The starting design is a 70-residue minibinder whose two helices lie against a largely helical surface of a sigma-70-like protein from Actinomycetes. Every structure described here is computed, and each reported effect rests on a prediction about the interface, not on a measurement.

Target sequence: MADELERARKRESKLVAVFSAIDARADAEAALGEALIELKDLGVAQSDLAEMTGLSAREVGTAIRAAKDRTAPDDQTPETTDEHASDTTSDHNGAESH

Starting design: SRMRRLFMIMEKIRAAIEYLESLKSNFEDAIKEALESGDEVAAEIIAERFRKFLRYLRVLKNLYRKLRAQ

Predicted structure:
């Protein structure tokens, strides 16, 4: 009788460990991405970030983009236009000073 | 100042490393418990997640050491 309760507790403990492992990996990924964003904002080149981390420059860019998506406000422009129409109207070729 | 901002970033990285280090034994214990119960599938799932966690932790440590050396 105590064995049945103990087996149930062990199953529950393993499920918690799996979910905790998923959360811990996500925490590590988020910490890395946020650090990369802040260093880039300080002017550290993406190639230097790659050398410091051992990641490729592409991997650094991906981590930064993913972290920006996690922290950015949700203000993306809705996709309400079909790109079907022939849109040949462009602004004038006016002077683009400034 | 830029130097103050860098110091704050480095402190955040160090704190994240310490937090993540404290979780390593949880992974190790969970893998051992799964193996002791004969659940090889659970042990492999947890171990795979642990390897990914360790990769990110190593990357953070490398970054911290390089920043500190500057």
């Amino acid at each position: 009788m105590a064995d049945e309760l103990e087996r149930a507790r062990k199953r529950e403990s393993k499920l918690v460990a799996v979910f905790s492992a998923i959360d811990a990996r996500a925490d590590a990924e988020a910490a890395l991405g946020e650090a990369l964003i802040e260093l880039k904002d300080l002017g550290v080149a993406q190639s230097d970030l790659a050398e410091m981390t051992g990641l490729s420059a592409r991997e650094v860019g991906t981590a930064i983009r993913a972290a920006k998506d996690r922290t950015a406000p949700d203000d993306q422009t809705p996709e309400t236009t079909d790109e079907h129409a022939s849109d040949t109207t462009s602004d004038h070729n006016g002077a683009e000073s400034h | 100042s830029r130097m103050r901002r860098l110091f704050m970033i480095m402190e955040k990285i160090r704190a994240a490393i310490e937090y993540l280090e404290s979780l390593k034994s949880n992974f190790e214990d969970a893998i051992k418990e799964a193996l002791e119960s004969g659940d090889e599938v659970a042990a492999e799932i947890i171990a795979e997640r642990f390897r990914k966690f360790l990769r990110y932790l190593r990357v953070l440590k490398n970054l911290y050491r390089k920043l500190r050396a500057q």

The binder's first helix runs from target Leu42, past a row of alanines, toward target Lys14. Its second helix returns over target Arg25, Leu32 and Met52. Each trial modifies the baseline, meaning the best design so far.

The first trial is L20I. Binder Leu20 packs against target Asp27 and Ala28. Set against the baseline, L20I is predicted to be equivalent. Isoleucine keeps the same partners, suggesting that either branching pattern fits, and the baseline stays.

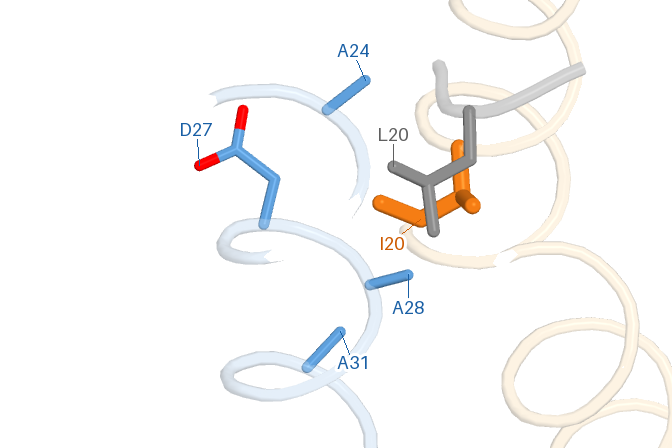
L20I beside target Ala24, Asp27, Ala28 and Ala31, with the old side chain gray, the new one orange and target residues blue. Only one of the repeated predictions is pictured each time, with dashes for its possible hydrogen bonds; a bond that most other predictions lack is treated as absent in the text.

Next is L67K, where the binder's leucine rests on target Leu39 and Met52. Carrying L67K, the binder is expected to attach far less firmly. Lysine still reaches Met52 but loses Leu39. A charged tip probably suits this greasy patch poorly, and Leu67 is kept.

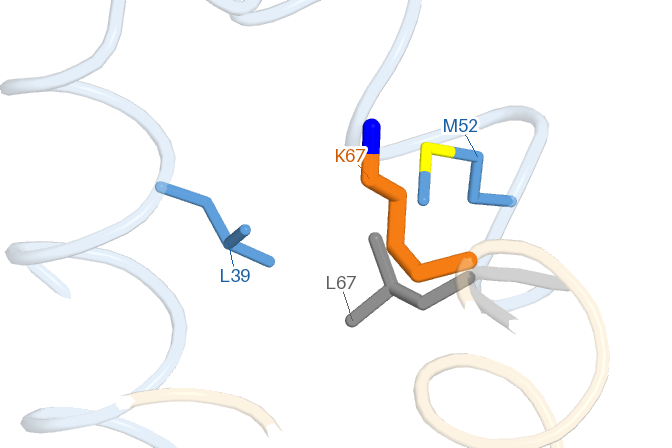
L67K with target Leu39 and Met52.

K52W and Y56R come together. Binder Lys52 touches target Arg25, while Tyr56 covers target Arg25, Ala28, Glu29 and Leu32. With both, the design is predicted to be a weaker binder than the baseline. Tryptophan stays on Arg25, and arginine forms a salt bridge with Glu29 but leaves Arg25 and Leu32. Lost packing may outweigh the charge pair, though neither substitution can be blamed alone. Both are dropped.

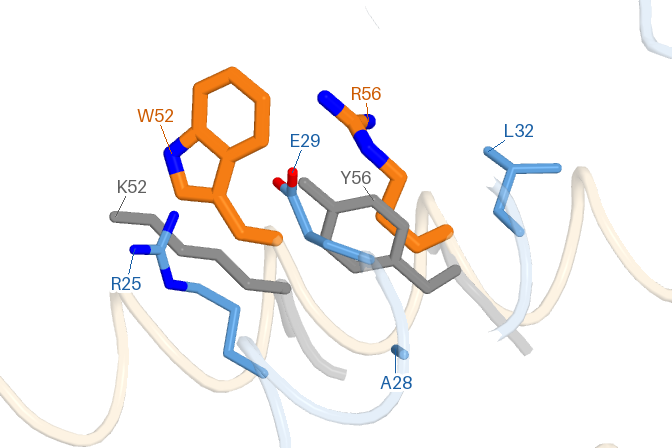
Y56R and K52W with target Arg25, Ala28, Glu29 and Leu32.

Y19I replaces a binder tyrosine that packs against target Asp27 and hydrogen-bonds to it. The Y19I variant is predicted to bind better, and becomes the baseline. Isoleucine only grazes target Ala24, so its own contacts do not explain the gain. Elsewhere, binder Arg5 takes over the salt bridge to target Glu38 from Lys12, and Ile9 reaches target Ala35. Removing the ring may let the helix settle differently.

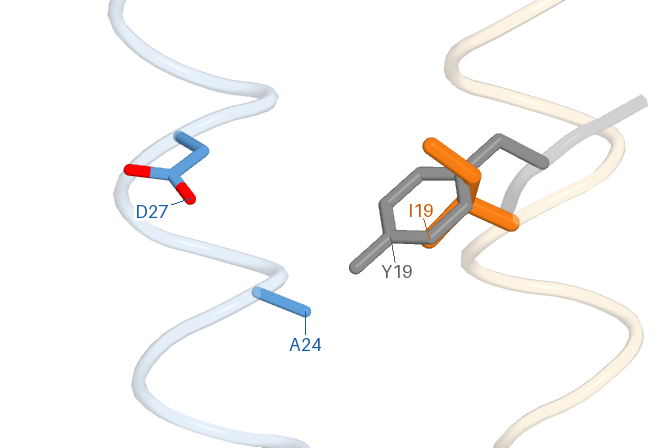
Y19I with target Ala24 and Asp27.

The next trial pairs R2Y with L60K. Binder Arg2 packs on target Leu42 and hydrogen-bonds to its backbone, and Leu60 sits on target Leu32. Compared with the baseline, the pair is predicted to be far weaker, and is discarded. The model cannot place this binder reliably, so its contacts are unknown. Burying lysine against Leu32 is a plausible cost, but losing Arg2 could also matter.

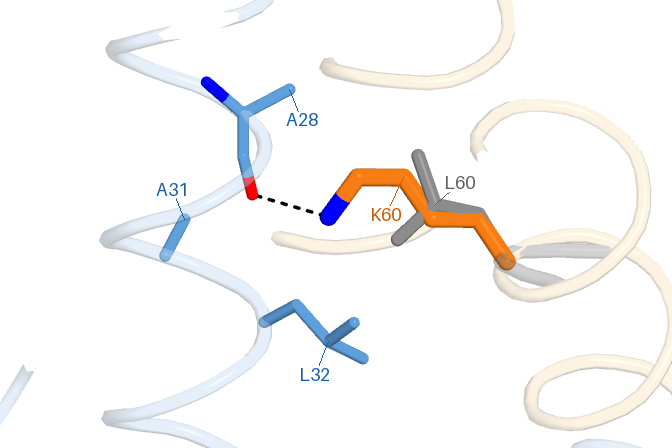
L60K with target Ala28, Ala31 and Leu32.

K52Y and Q70L alter binder residues that only brush target Arg25 and Met52, respectively. Carrying them, the binder should attach about as firmly, according to the prediction. Tyrosine packs on Arg25, while the terminal leucine finds no lasting partner. These marginal positions seem to offer little here, and the baseline stands.

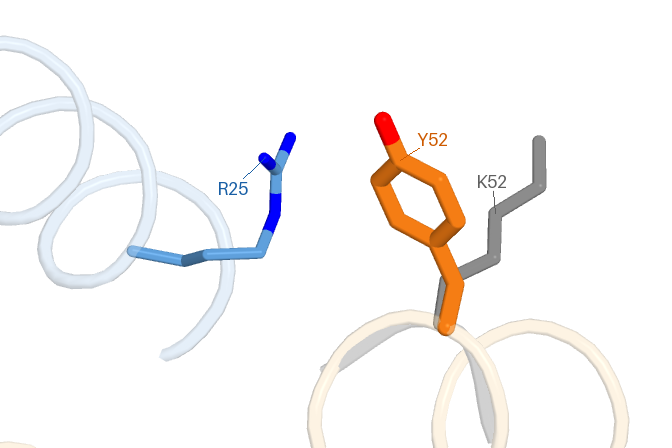
K52Y with target Arg25.

R55H removes the binder arginine that forms a salt bridge with target Glu59. With R55H, the design is predicted to be no different a binder from the baseline. Histidine just skims target Leu55, while binder Tyr56 gains a hydrogen bond to target Glu29. The bridge appears dispensable, perhaps because water competes for such charges. The substitution is not kept.

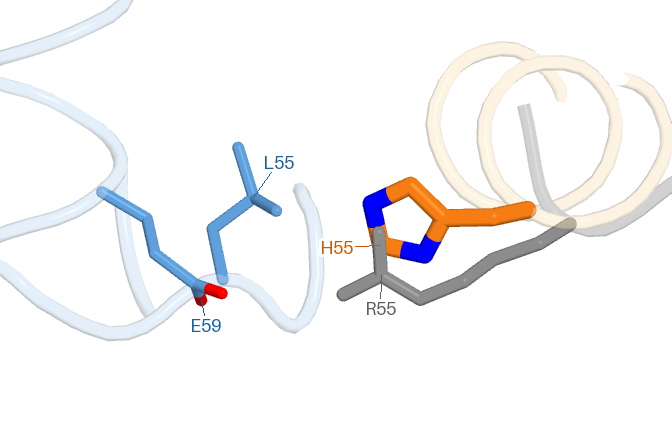
R55H with target Leu55 and Glu59.

N26F changes a binder asparagine that, in the baseline, packs on target Ala17 and hydrogen-bonds to its backbone. The N26F variant is computed to bind far worse. Phenylalanine still touches Ala17 but cannot make that bond, and binder Asp29 and Ala30 lose hold of target Lys14. A small polar side chain probably seats this stretch of helix better, so Asn26 stays.

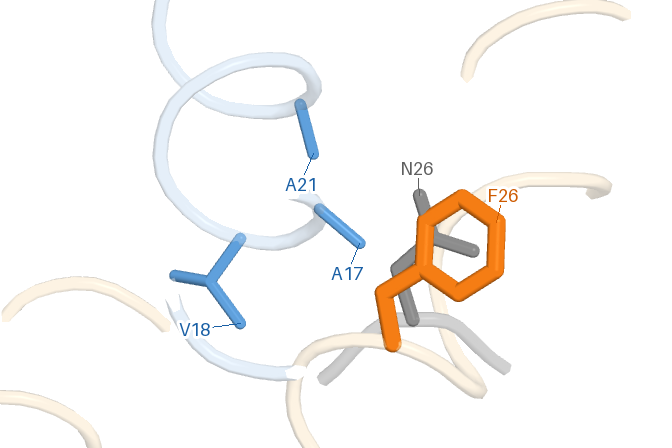
N26F with target Ala17, Val18 and Ala21.

L20D revisits binder Leu20, which now lies on target Ala24 and Ala28. Relative to the baseline, L20D is predicted to be far weaker, and is set aside. Aspartate hardly reaches either alanine, and binder Asn26 loses its backbone hydrogen bond to the target. Given that isoleucine was tolerated earlier, this site likely needs nonpolar cover that a short, charged group cannot supply.

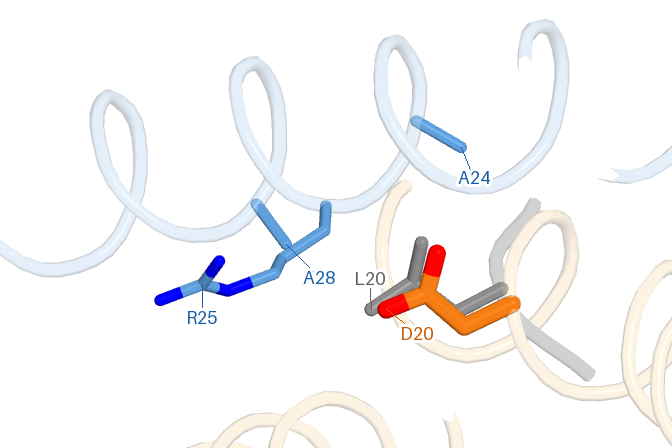
L20D with target Ala24, Arg25 and Ala28.

R55Y is tried with K66I. Binder Arg55 pairs with target Glu59, and Lys66 leans on target Met52. Carrying both, the binder is expected to attach less firmly. Tyrosine trades the salt bridge for packing on target Leu55, and isoleucine stays on Met52. Histidine lost the same bridge without penalty, so the contacts give no clear cause. Neither substitution is retained.

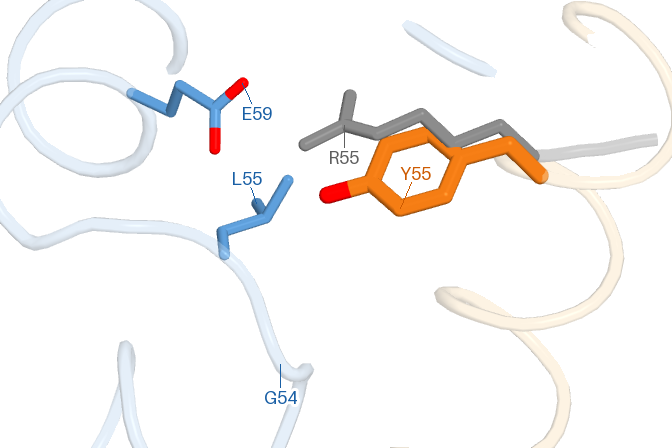
R55Y with target Gly54, Leu55 and Glu59.

R5E and F27D follow. Binder Arg5 forms salt bridges with target Glu38 and Asp41 and touches Leu42, while Phe27 covers target Val18, Ala21 and Ile22. With these substitutions, the design is predicted to be a far weaker binder than the baseline, which stays. Glutamate keeps only Leu42, and aspartate only Ala21. Acid facing acid and charge on a hydrophobic patch could each be costly.

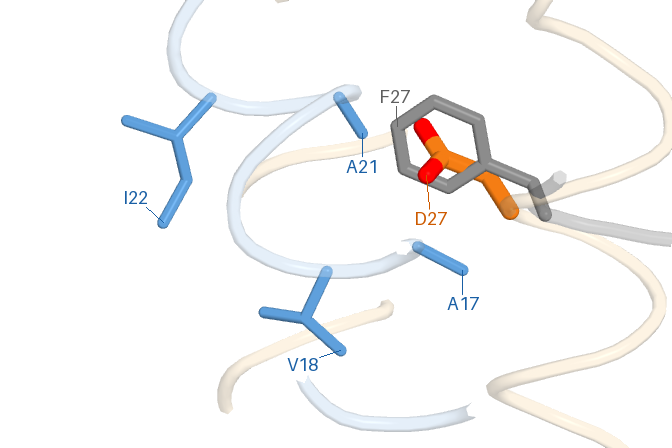
F27D with target Ala17, Val18, Ala21 and Ile22.

R5Y and F27A replace the same salt-bridging arginine and packing phenylalanine with uncharged residues. This variant is predicted to bind far worse, and is rejected. Tyrosine touches target Leu42 without the bridges, and alanine makes no stable contact. Added negative charge is therefore not needed for a large drop. Losing the original interactions may be enough, although the two positions are not tested separately.

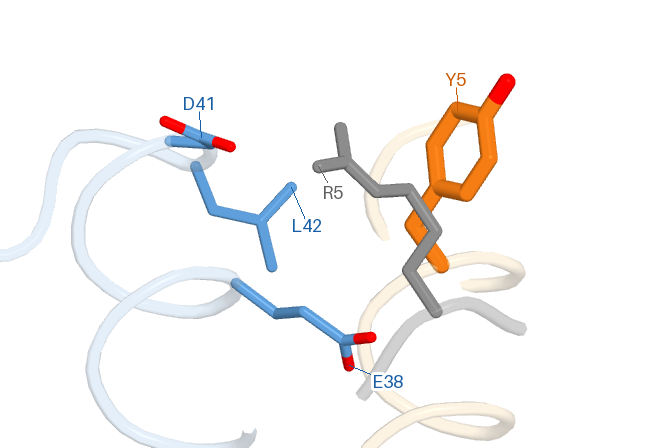
R5Y with target Glu38, Asp41 and Leu42.

K12Y is combined with L23F. Binder Lys12 touches target Ala31 and pairs with Glu34, and Leu23 rests on target Ala21. Against the baseline, the combination is predicted to be weaker. Tyrosine packs on Ala31 and Glu34 without a salt bridge, and phenylalanine moves to target Ala24. Binder Ile9, Ala16 and Leu20 each lose an alanine contact, suggesting that the added bulk disturbs the helix's fit. The baseline is unchanged.

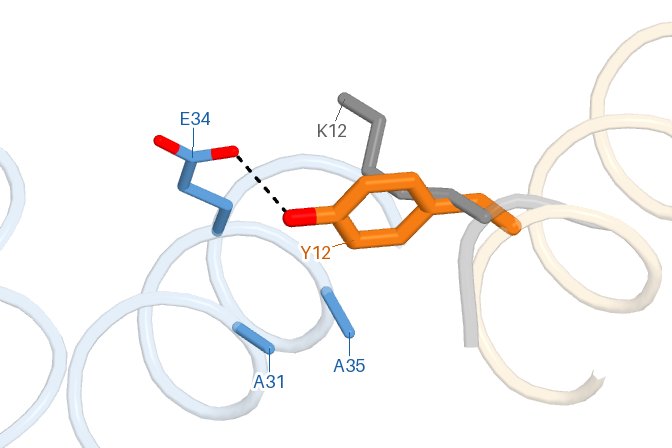
K12Y with target Ala31, Glu34 and Ala35.

Y56R is now paired with K66A. Binder Tyr56 lies across target Arg25, Glu29 and Leu32, and Lys66 touches target Met52. Carrying this pair, the binder is expected to attach more firmly, and it becomes the baseline. Alanine still meets Met52. Arginine retains the tyrosine's partners and adds a salt bridge to Glu29, despite lying near the positive Arg25. Keeping that packing may distinguish this trial from the earlier Y56R, but the accompanying substitution and the baseline both differ, so credit cannot be assigned.

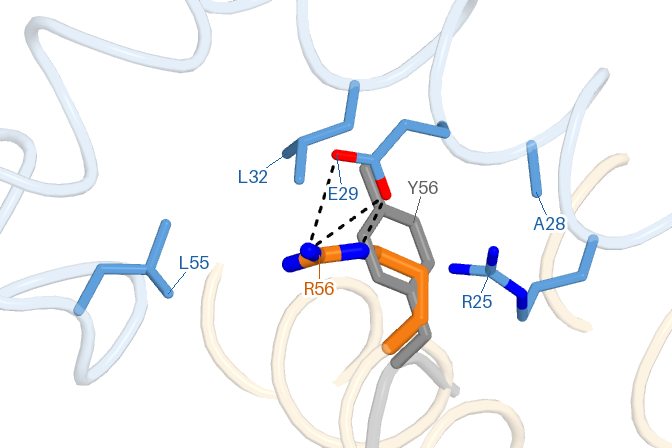
Y56R with target Arg25, Ala28, Glu29, Leu32 and Leu55.

R55N and R56T replace adjacent binder arginines. Arg55 pairs with target Glu59, while Arg56 pairs with target Glu29 and packs on Arg25 and Leu32. With both substitutions, the design is predicted to be a stronger binder than the baseline, and takes its place. Asparagine has no consistent partner, whereas threonine hydrogen-bonds to Arg25 and Glu29. Binder Lys52 also gains a backbone hydrogen bond with Arg25. A neutral hydroxyl may suit these opposite charges by engaging both without repulsion, though either substitution could contribute.

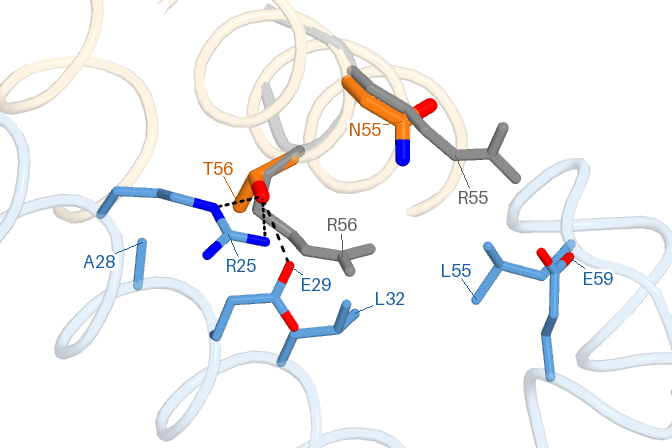
R56T and R55N with target Arg25, Ala28, Glu29, Leu32, Leu55 and Glu59.

A16F and L20W enlarge binder residues that both touch target Ala28, with Leu20 also on Ala24. The variant is predicted to bind worse, and is not adopted. Phenylalanine spreads over target Asp27, Ala28 and Ala31, while tryptophan keeps only Ala24. The binder shifts, losing the salt bridge from its Arg5 to target Glu38 and the packing of its Leu6 on target Leu42. Together, the rings are probably too bulky for this closely fitted surface.

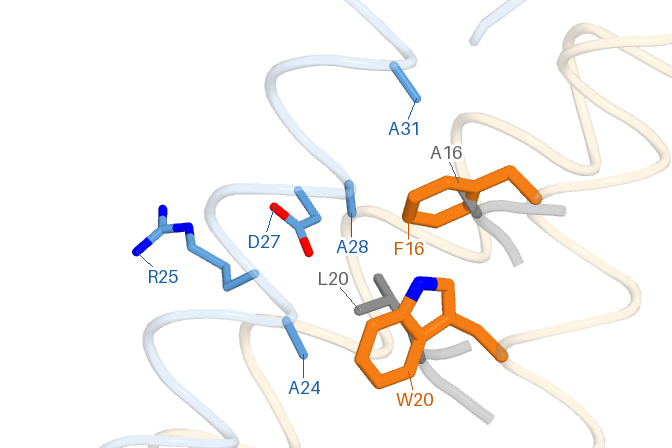
A16F and L20W with target Ala24, Arg25, Asp27, Ala28 and Ala31.

The best design overall carries Y19I, R55N, Y56T and K66A. It is predicted to bind far better than the starting design, with a confidently modelled interface.

Final design: SRMRRLFMIMEKIRAAIEILESLKSNFEDAIKEALESGDEVAAEIIAERFRKFLNTLRVLKNLYRALRAQ

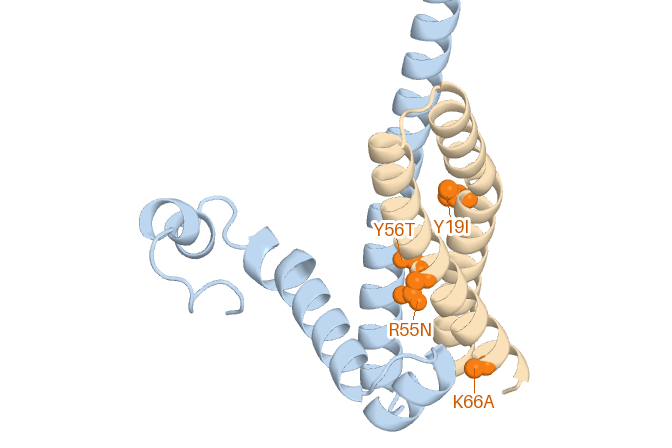
The final complex, with the target pale blue, the binder pale orange and side chains that differ from the start as orange spheres.

For this target, the predictions favor a hydrophobic core of binder contacts: leucine or isoleucine at position 20 over the target's alanines, and Leu67 on target Leu39 and Met52. They also support Phe27 over target Val18, Ala21 and Ile22, and Leu60 on target Leu32, although these were changed only in pairs. At binder position 19, isoleucine is preferred to tyrosine.

Around that core, the predictions favor polar groups matched to their partners. Binder Asn26 bonds to the backbone of target Ala17 and, on evidence from paired substitutions, Arg5 suits target Glu38 and Thr56 suits target Arg25 and Glu29. The salt bridge to target Glu59 appears optional, and alanine suffices at binder position 66. The predictions discourage charges on the hydrophobic patches, a ring in place of Asn26, and paired large aromatics facing the target's alanine-rich helix.